# Editing a minibinder against a DUF2141 protein

The target is a DUF2141 domain-containing protein from Pseudomonadota.

Target sequence: MQSIFRTLGLSLLLASGVGAAGLASAAAIEVRVQGVTTAKGTVRVAICDKATFLKDCPYAASAAARVGETVVTVDDLPPGTWAVLSFQDENDNGKLDRNALGIPKERYAFSRDARGRFGPPSFEDAAFVLRDEKAVSYIKLR

Starting binder sequence: GIAEEIYEAFLEWLRENKGEEAVEFARRMLREEFGDDKESFLEYLAEESIYFRQFLKELRRELNQ

Here is the predicted structure of the unmutated complex.
Amino acid sequence: MQSIFRTLGLSLLLASGVGAAGLASAAAIEVRVQGVTTAKGTVRVAICDKATFLKDCPYAASAAARVGETVVTVDDLPPGTWAVLSFQDENDNGKLDRNALGIPKERYAFSRDARGRFGPPSFEDAAFVLRDEKAVSYIKLR
Amino acid sequence: GIAEEIYEAFLEWLRENKGEEAVEFARRMLREEFGDDKESFLEYLAEESIYFRQFLKELRRELNQ
Repeated sequence: MQSIFRTLGLSLLLASGVGAAGLASAAAIEVRVQGVTTAKGTVRVAICDKATFLKDCPYAASAAARVGETVVTVDDLPPGTWAVLSFQDENDNGKLDRNALGIPKERYAFSRDARGRFGPPSFEDAAFVLRDEKAVSYIKLR
Repeated sequence: GIAEEIYEAFLEWLRENKGEEAVEFARRMLREEFGDDKESFLEYLAEESIYFRQFLKELRRELNQ
């Protein structure tokens, strides 16, 4: 079983002045991550569709941890139905660290405060529709 | 009961898939943090443990055969 998050080297695509033949505008999600109790490490977010949920998600972003609320914006998203997972990566290893039973050692949460009763939340419980505008997602780490 | 049977099956799954150290970690956590309450421990594992969730998925698949 692979880790839900991997260390990613992100390269921003260069914007060209040539007119786009596809979508008129890219969407974005501003993730406001609350419940950050220490300034250690990096707050990471992953943006997942139904196929990638709880696996390797196609979009990710991060910001240095700030106590209280840390804002992480993920740009250049296609419109669609997305779920957000966030955690505080205190040792900056790019992973949600887990103990010998696979229990997270770091605080984490899903969009829409999704929780599973007998397992992870469903994609549908965490997901929201992203149109061709900027959406805001509040996530409180637990 | 059912909780005892699931707990013991999970320990065996841990031994096969993660090793004896994971088994001992589970036993210690049950004793020290849950007071040997297997039902509460399994409920916690279902929410928080990706290994326990993987075990349940595999168990469900086997029972459907």

Every structure and outcome here is a computed prediction, and none has been tested by experiment.

## Round 1

How would binding shift if the binder took on Ile50→Arg and Tyr51→His, both in helix 4?

Result: It is predicted to strengthen, and both edits enter the baseline, the best design so far.

Arg50 keeps isoleucine's backbone hydrogen bond with target Gly102 and still lies against target Arg98, despite their like charges. His51 gives up tyrosine's packing on target Ala100, stays against Leu101 and Gly102, and adds a backbone hydrogen bond with Leu101. The smaller ring may let the backbones meet more closely, though neither edit is tested alone.

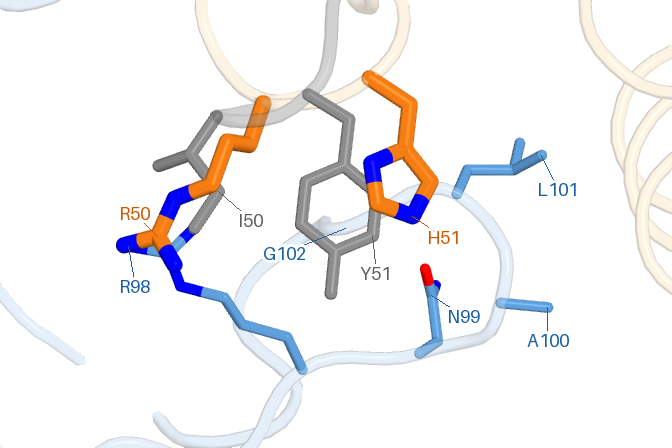
Ile50→Arg and Tyr51→His beside target Arg98 through Gly102, with old side chains in gray, new ones in orange and target residues in blue. These views use one predicted model apiece and draw its polar contacts as dashes; the text goes by what most predictions agree on, which may be fewer bonds.

## Round 2

Would you label the binder variant with Phe25→Lys and Phe41→Met a gain, a loss or neutral for binding?

Result: A large predicted loss. The baseline stands.

In helix 2, Phe25 rests against the target's Asn99, Ala100 and Leu101, while Phe41 in helix 3 only grazes Leu101. The variant has no reliable bound arrangement. A charged lysine plausibly suits this largely nonpolar patch poorly, but the methionine may contribute too.

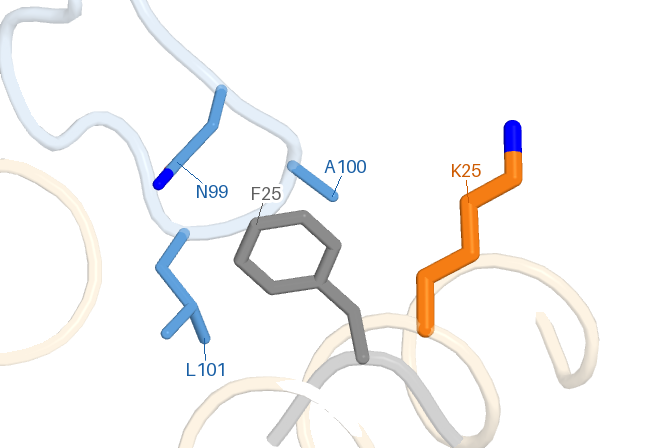
Phe25→Lys beside target Asn99, Ala100 and Leu101.

## Round 3

Do Glu43→Arg, Arg50→Val and His51→Phe reduce the binder's affinity for the target?

Result: Yes, predicted affinity falls, and the edits are dropped.

In helix 3, Glu43's salt bridge with target Arg117 disappears when its charge is reversed. Val50 keeps the backbone bond with target Gly102 but leaves Arg98, and Phe51 gains packing on target Ala100 but loses the backbone bond with Leu101. Binder Ala46 also comes away from target Phe118. Any of these losses could matter.

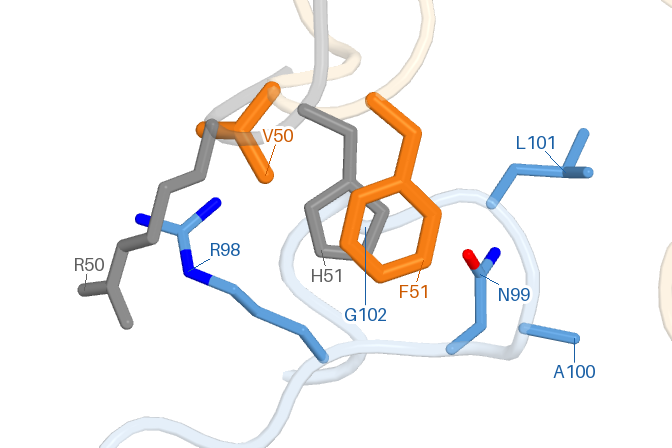
Arg50→Val and His51→Phe with target Arg98 through Gly102.

## Round 4

How do the binder edits Phe25→Leu and Glu47→Leu look for binding?

Result: Poor; modelled binding deteriorates, so neither is kept.

Leu25 covers the same target residues as phenylalanine, and binder Ala22 now reaches target Ala100. In helix 3, however, Glu47's salt bridges with target Arg115 and Arg142 give way to a leucine that merely brushes Gly116 and Arg117. Removing an acid from this basic patch is the likelier cause.

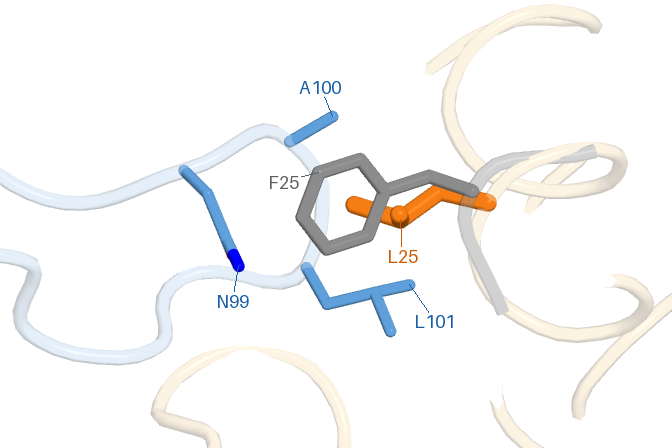
Phe25→Leu next to target Asn99, Ala100 and Leu101.

## Round 5

After Phe25→Leu and Arg60→Ala, would you say the binder attaches better than before?

Result: Yes, it is predicted to attach better. Both edits join the baseline.

Leu25 again sits against target Asn99, Ala100 and Leu101. Target Ala100 gains packing from binder Ala22 and a hydrogen bond to its backbone from binder His51, while binder Arg53 leaves target Pro120. Position 60, in helix 4, has no lasting target contact before or after.

Leucine may allow a snugger fit, although Ala60 could share the credit. The comparison also points to Glu47→Leu as the trouble in round 4.

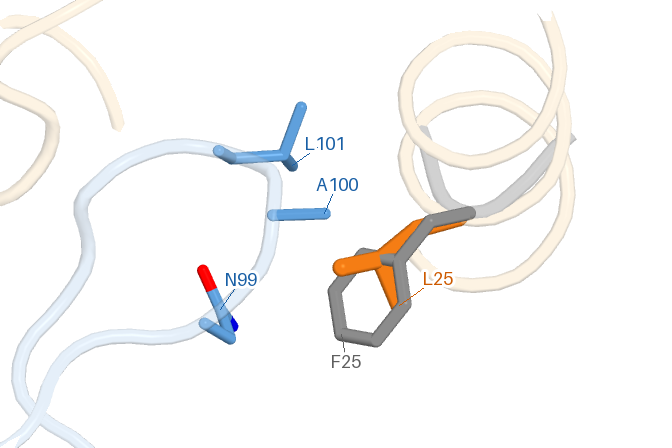
Phe25→Leu near target Asn99, Ala100 and Leu101, with the old binder laid onto the new pose.

## Round 6

How would binding shift if the binder took on Gly1→Ser, Glu8→Arg and Asp36→Gly?

Result: It is expected to stay about the same, and the baseline is unchanged.

Positions 1 and 36 lie in loops and position 8 in helix 1. None engages the target steadily in either form, which may be why even a charge reversal matters little.

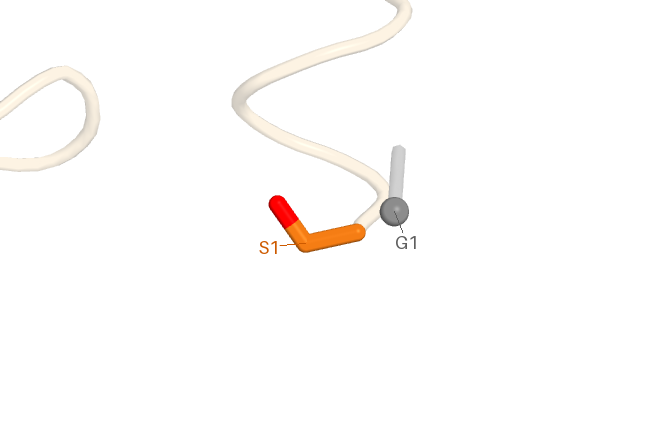
Gly1→Ser, with no target residue near enough to draw.

## Round 7

Is the binder variant with Phe10→Val and Arg50→Lys a gain, a loss or neutral for binding?

Result: A predicted loss, so both edits are set aside.

Lys50 preserves the positive charge and the backbone bond with target Gly102, but packs against Gly102 instead of Arg98. Valine also lost the Arg98 contact in round 3, so that packing may be useful. Binder position 10, in helix 1, stays off the target, but shrinking it could loosen the binder's own fold.

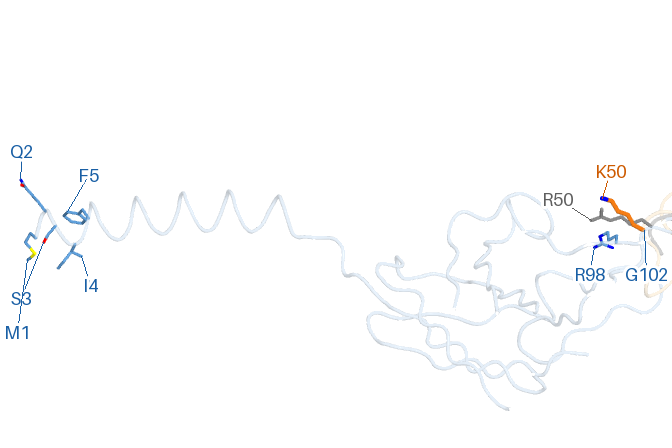
Arg50→Lys with target Arg98, Gly102 and Met1 through Phe5.

## Round 8

Do Leu45→Val and Glu48→Leu, both in helix 3, reduce the binder's affinity?

Result: Yes, predicted affinity drops sharply. The baseline holds.

Binder Glu48 packs against target Ile103 and Tyr108, hydrogen bonds to Tyr108 and forms a salt bridge with Arg142. Leucine can make neither polar interaction, and the variant cannot be placed on the target with confidence. Binder Leu45 only skims target Leu101 and Ile103, so Glu48→Leu is the stronger suspect, though valine also suits helices less well.

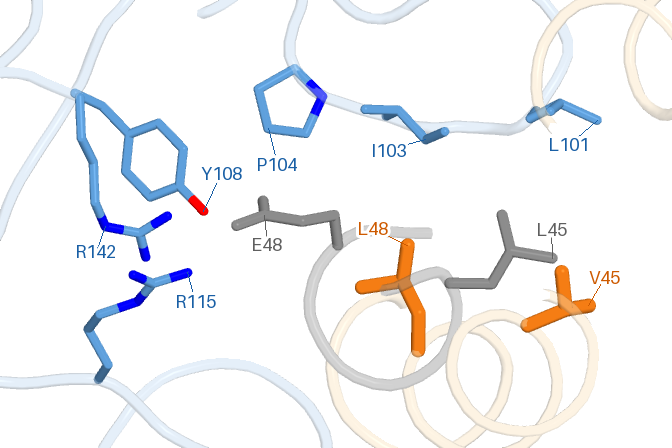
Glu48→Leu and Leu45→Val laid onto the earlier pose, near target Leu101, Ile103, Tyr108 and Arg142.

## Round 9

How do the binder edits Ala26→Lys and His51→Ser look for binding?

Result: Very poor; computed binding deteriorates greatly, and both are discarded.

No dependable complex emerges. In the baseline, Ala26 of helix 2 sits against target Leu101, where a long, charged lysine may not fit. Serine is probably too short to reproduce His51's hydrogen bond to the target's Ala100 backbone and its packing on Leu101 and Gly102. Either edit could be responsible.

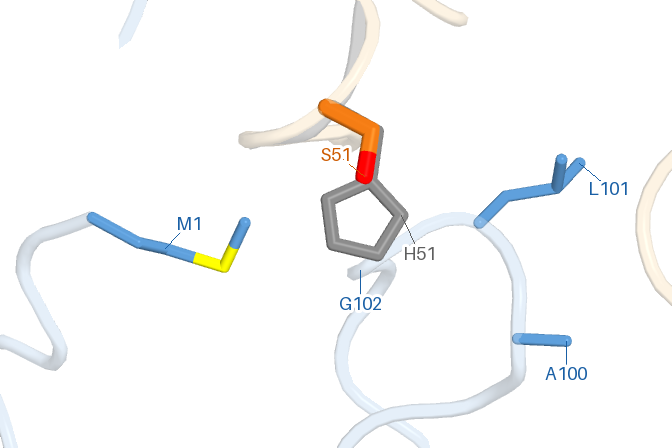
His51→Ser laid onto the earlier pose, beside target Ala100, Leu101 and Gly102.

## Round 10

Can you say whether the binder attaches better after Leu25→Phe and Glu48→Leu?

Result: No, it is predicted to attach far less well. The baseline remains.

The variant's position on the target is uncertain. Phe25 has previously covered the same target patch as Leu25, so suspicion falls mainly on the edit shared with round 8, which removes the carboxylate serving target Tyr108 and Arg142.

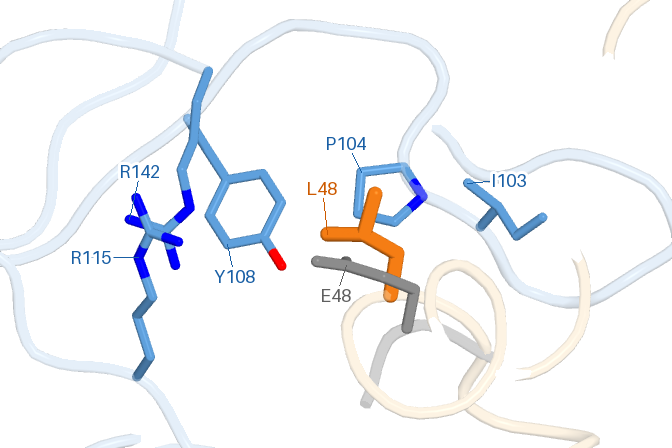
Glu48→Leu among target Ile103, Pro104, Tyr108, Arg115 and Arg142.

## Round 11

How would binding shift if the binder took on Ala22→Ile, Glu48→Ile and His51→Thr?

Result: It is predicted to weaken greatly, and no edit is retained.

Isoleucine may crowd target Ala100 where Ala22 fitted, and at binder position 48 it cannot pair with target Arg142. Threonine lacks the ring that His51 lays against target Leu101 and Gly102. With no trustworthy bound structure, these explanations cannot be separated.

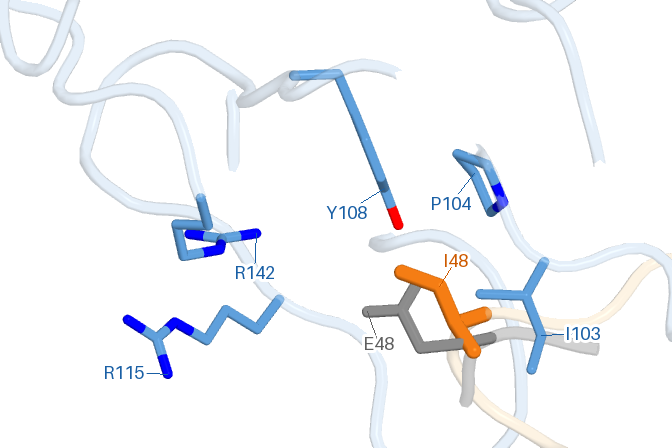
Glu48→Ile with target Ile103, Pro104, Tyr108, Arg115 and Arg142.

## Round 12

Would you label the binder variant with Leu25→Phe, Arg50→Ile and His51→Tyr a gain, a loss or neutral?

Result: A large loss in predicted binding. The baseline stays.

These edits restore the starting residues facing target Arg98 through Gly102, leaving only Ala60 changed, and no convincing binding mode is found. This supports Leu25, Arg50 and His51 as a group. Yet the starting design does form a modelled interface with the old residues, so contacts alone do not explain the size of the drop.

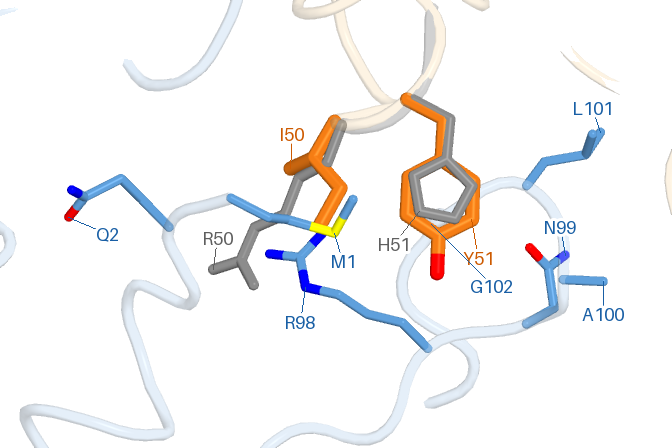
Arg50→Ile and His51→Tyr laid onto the earlier pose, by target Arg98 through Gly102.

## Round 13

Do Ser40→Ala, Leu42→Phe and Glu62→Lys reduce the binder's affinity?

Result: No, they raise predicted affinity greatly. All three enter the baseline.

Positions 40 and 42 in helix 3 and position 62 in helix 4 make no persistent target contact before or after, so the contacts offer no explanation. Alanine favors helices, phenylalanine could improve internal packing, and lysine changes the surface charge. A steadier fold is one possibility, but no single edit can be credited.

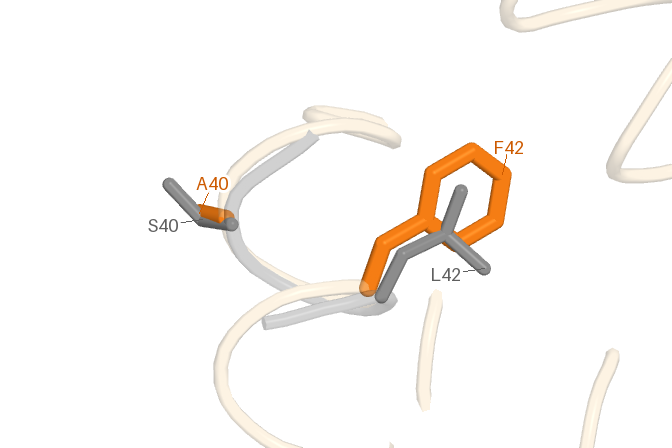
Ser40→Ala and Leu42→Phe, with no target residue close enough to show.

## Round 14

How do the binder edits Ala9→Leu and Glu43→Ile look for binding?

Result: Unremarkable, with predicted binding about unchanged. Neither is adopted.

Neither position 9 in helix 1 nor position 43 holds the target, before or after. Glu43's earlier salt bridge with target Arg117 is already absent from this baseline, which may make the acid dispensable. Binder His51 gains a backbone hydrogen bond with target Leu101, without evident benefit.

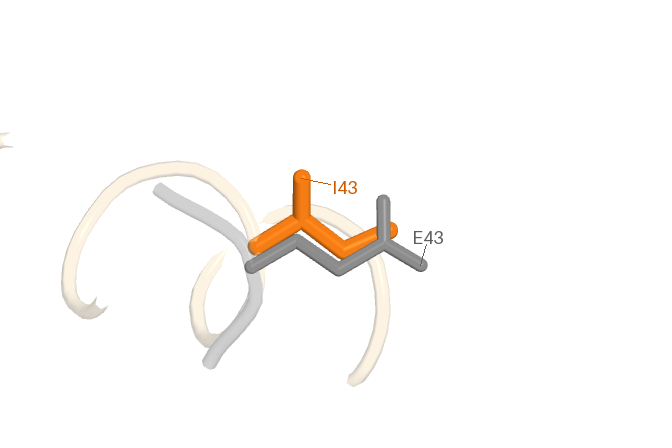
Glu43→Ile, with no target residue within drawing range.

## Round 15

After Gly1→Ser, Ala9→Leu and Glu16→Arg, does the binder attach better than before?

Result: No, it is predicted to attach about as before, so the baseline carries on.

These positions, at the chain's start and in helix 1, lack stable target contacts with either side chain. As in rounds 6 and 14, this part of the binder appears to tolerate several substitutions.

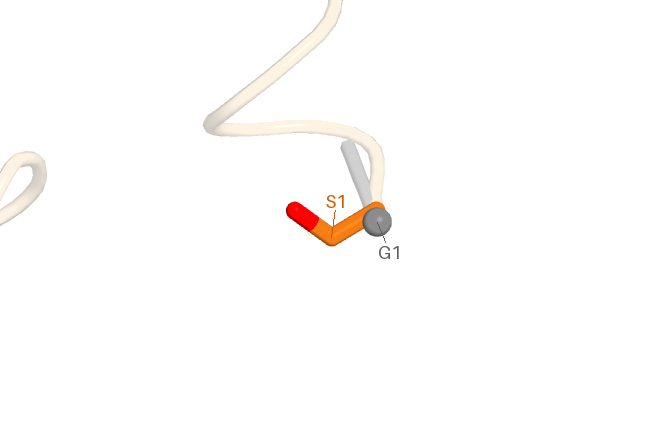
Gly1→Ser, with the target too distant to appear.

## Round 16

How would binding shift if the binder took on Leu25→Ala and Glu47→Gln?

Result: It is expected to weaken severely, and both edits are rejected.

Ala25 loses target Asn99 and scarcely reaches Ala100 and Leu101, while binder Glu21 also slips off Ala100. Gln47 hydrogen bonds to the target's Gly116 backbone, but gives up the salt bridges with Arg115 and Arg142 and a backbone bond with Arg117. Glutamine is close to glutamate in size, which suggests that charge matters here, although the lost packing may cost as much.

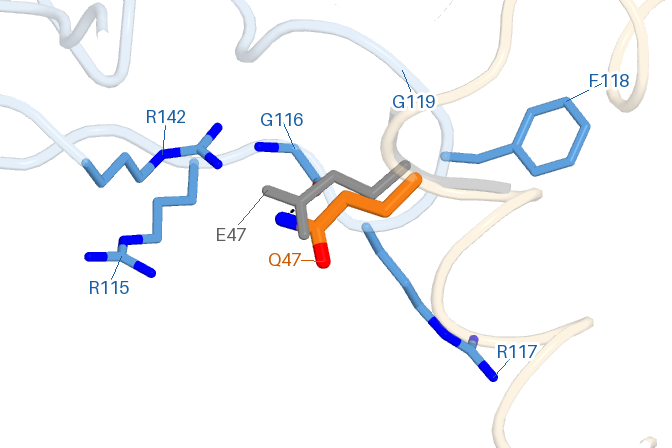
Glu47→Gln beside target Arg115 through Gly119 and Arg142.

## Round 17

Is the binder variant with Ala22→Ile, Ala46→Ser and Glu48→Trp a gain, a loss or neutral?

Result: A large loss in computed binding, leaving the baseline in place.

The variant settles into no clear bound position. In the baseline, Ala22 meets target Ala100, and Ala46 lies against target Phe118 while bonding backbone to backbone with Gly119. Extra bulk or polarity could disturb these close fits. Tryptophan also removes Glu48's charge, a feature shared with rounds 8, 10 and 11.

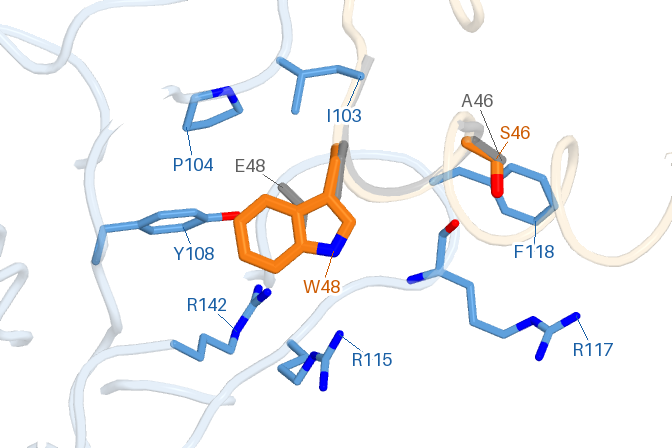
Glu48→Trp and Ala46→Ser laid onto the earlier pose, near target Ile103, Tyr108, Phe118 and Arg142.

## Round 18

Do Leu45→Gly and Arg53→Val reduce the binder's affinity?

Result: Yes, predicted affinity falls steeply. Neither edit is carried forward.

In helix 4, Arg53 lies along target Phe118 and Gly119, which a short valine may not reach. Binder Leu45 has only glancing contact with target Leu101 and Ile103, but glycine could destabilize helix 3 and displace its interface residues. The modelled complex is too uncertain to distinguish these causes.

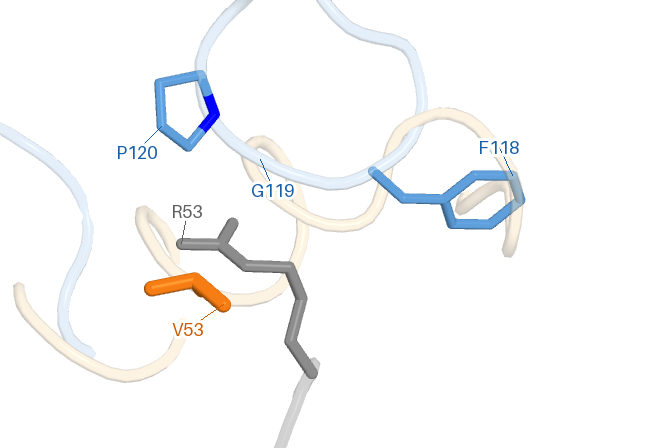
Arg53→Val laid onto the earlier pose, beside target Phe118, Gly119 and Pro120.

## The final design

The best design overall is the baseline from round 13, carrying Phe25→Leu, Ser40→Ala, Leu42→Phe, Ile50→Arg, Tyr51→His, Arg60→Ala and Glu62→Lys. It is predicted to bind far better than the start, with a confidently modelled interface.

Final binder sequence: GIAEEIYEAFLEWLRENKGEEAVELARRMLREEFGDDKEAFFEYLAEESRHFRQFLKELARKLNQ

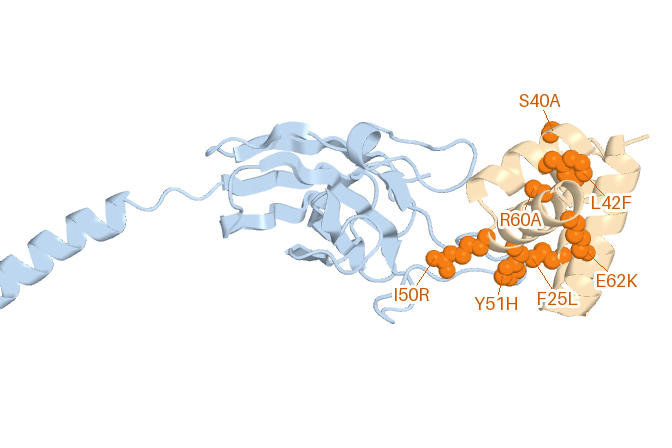
The whole final complex, with the target in pale blue, the binder in pale orange and side chains that differ from the start as orange spheres.

## What this target wants from a binder

Around the target loop from Asn99 to Ile103, the predictions favor mostly nonpolar packing. Binder Leu14 and Ala26 meet target Leu101, binder Glu21 and Ala22 meet Ala100, and binder Met29 and Tyr44 meet Ile103. Leucine appears the best fit tried at binder position 25.

They also favor hydrogen bonds to that loop's backbone, from binder Ser49, Arg50 and His51 to target Leu101, Gly102 and Ala100 respectively. Arginine at 50 with histidine at 51 is the preferred pairing, despite nearby target Arg98.

Facing the target's basic patch, they favor acids: binder Glu47 for target Arg115 and Arg142, and binder Glu48 for target Arg142 and Tyr108. A small Ala46 and a long Arg53 on the binder cover target Phe118 and Gly119. Away from the interface, binder Ala40, Phe42 and Lys62 are favored as a set.

Since edits always come in combination, the warnings are inferences. The predictions argue against removing the binder's acids at 47 and 48, putting lysine at 25 or 26, shrinking 25 to alanine, enlarging 22, or replacing Leu45 with a residue less suited to a helix.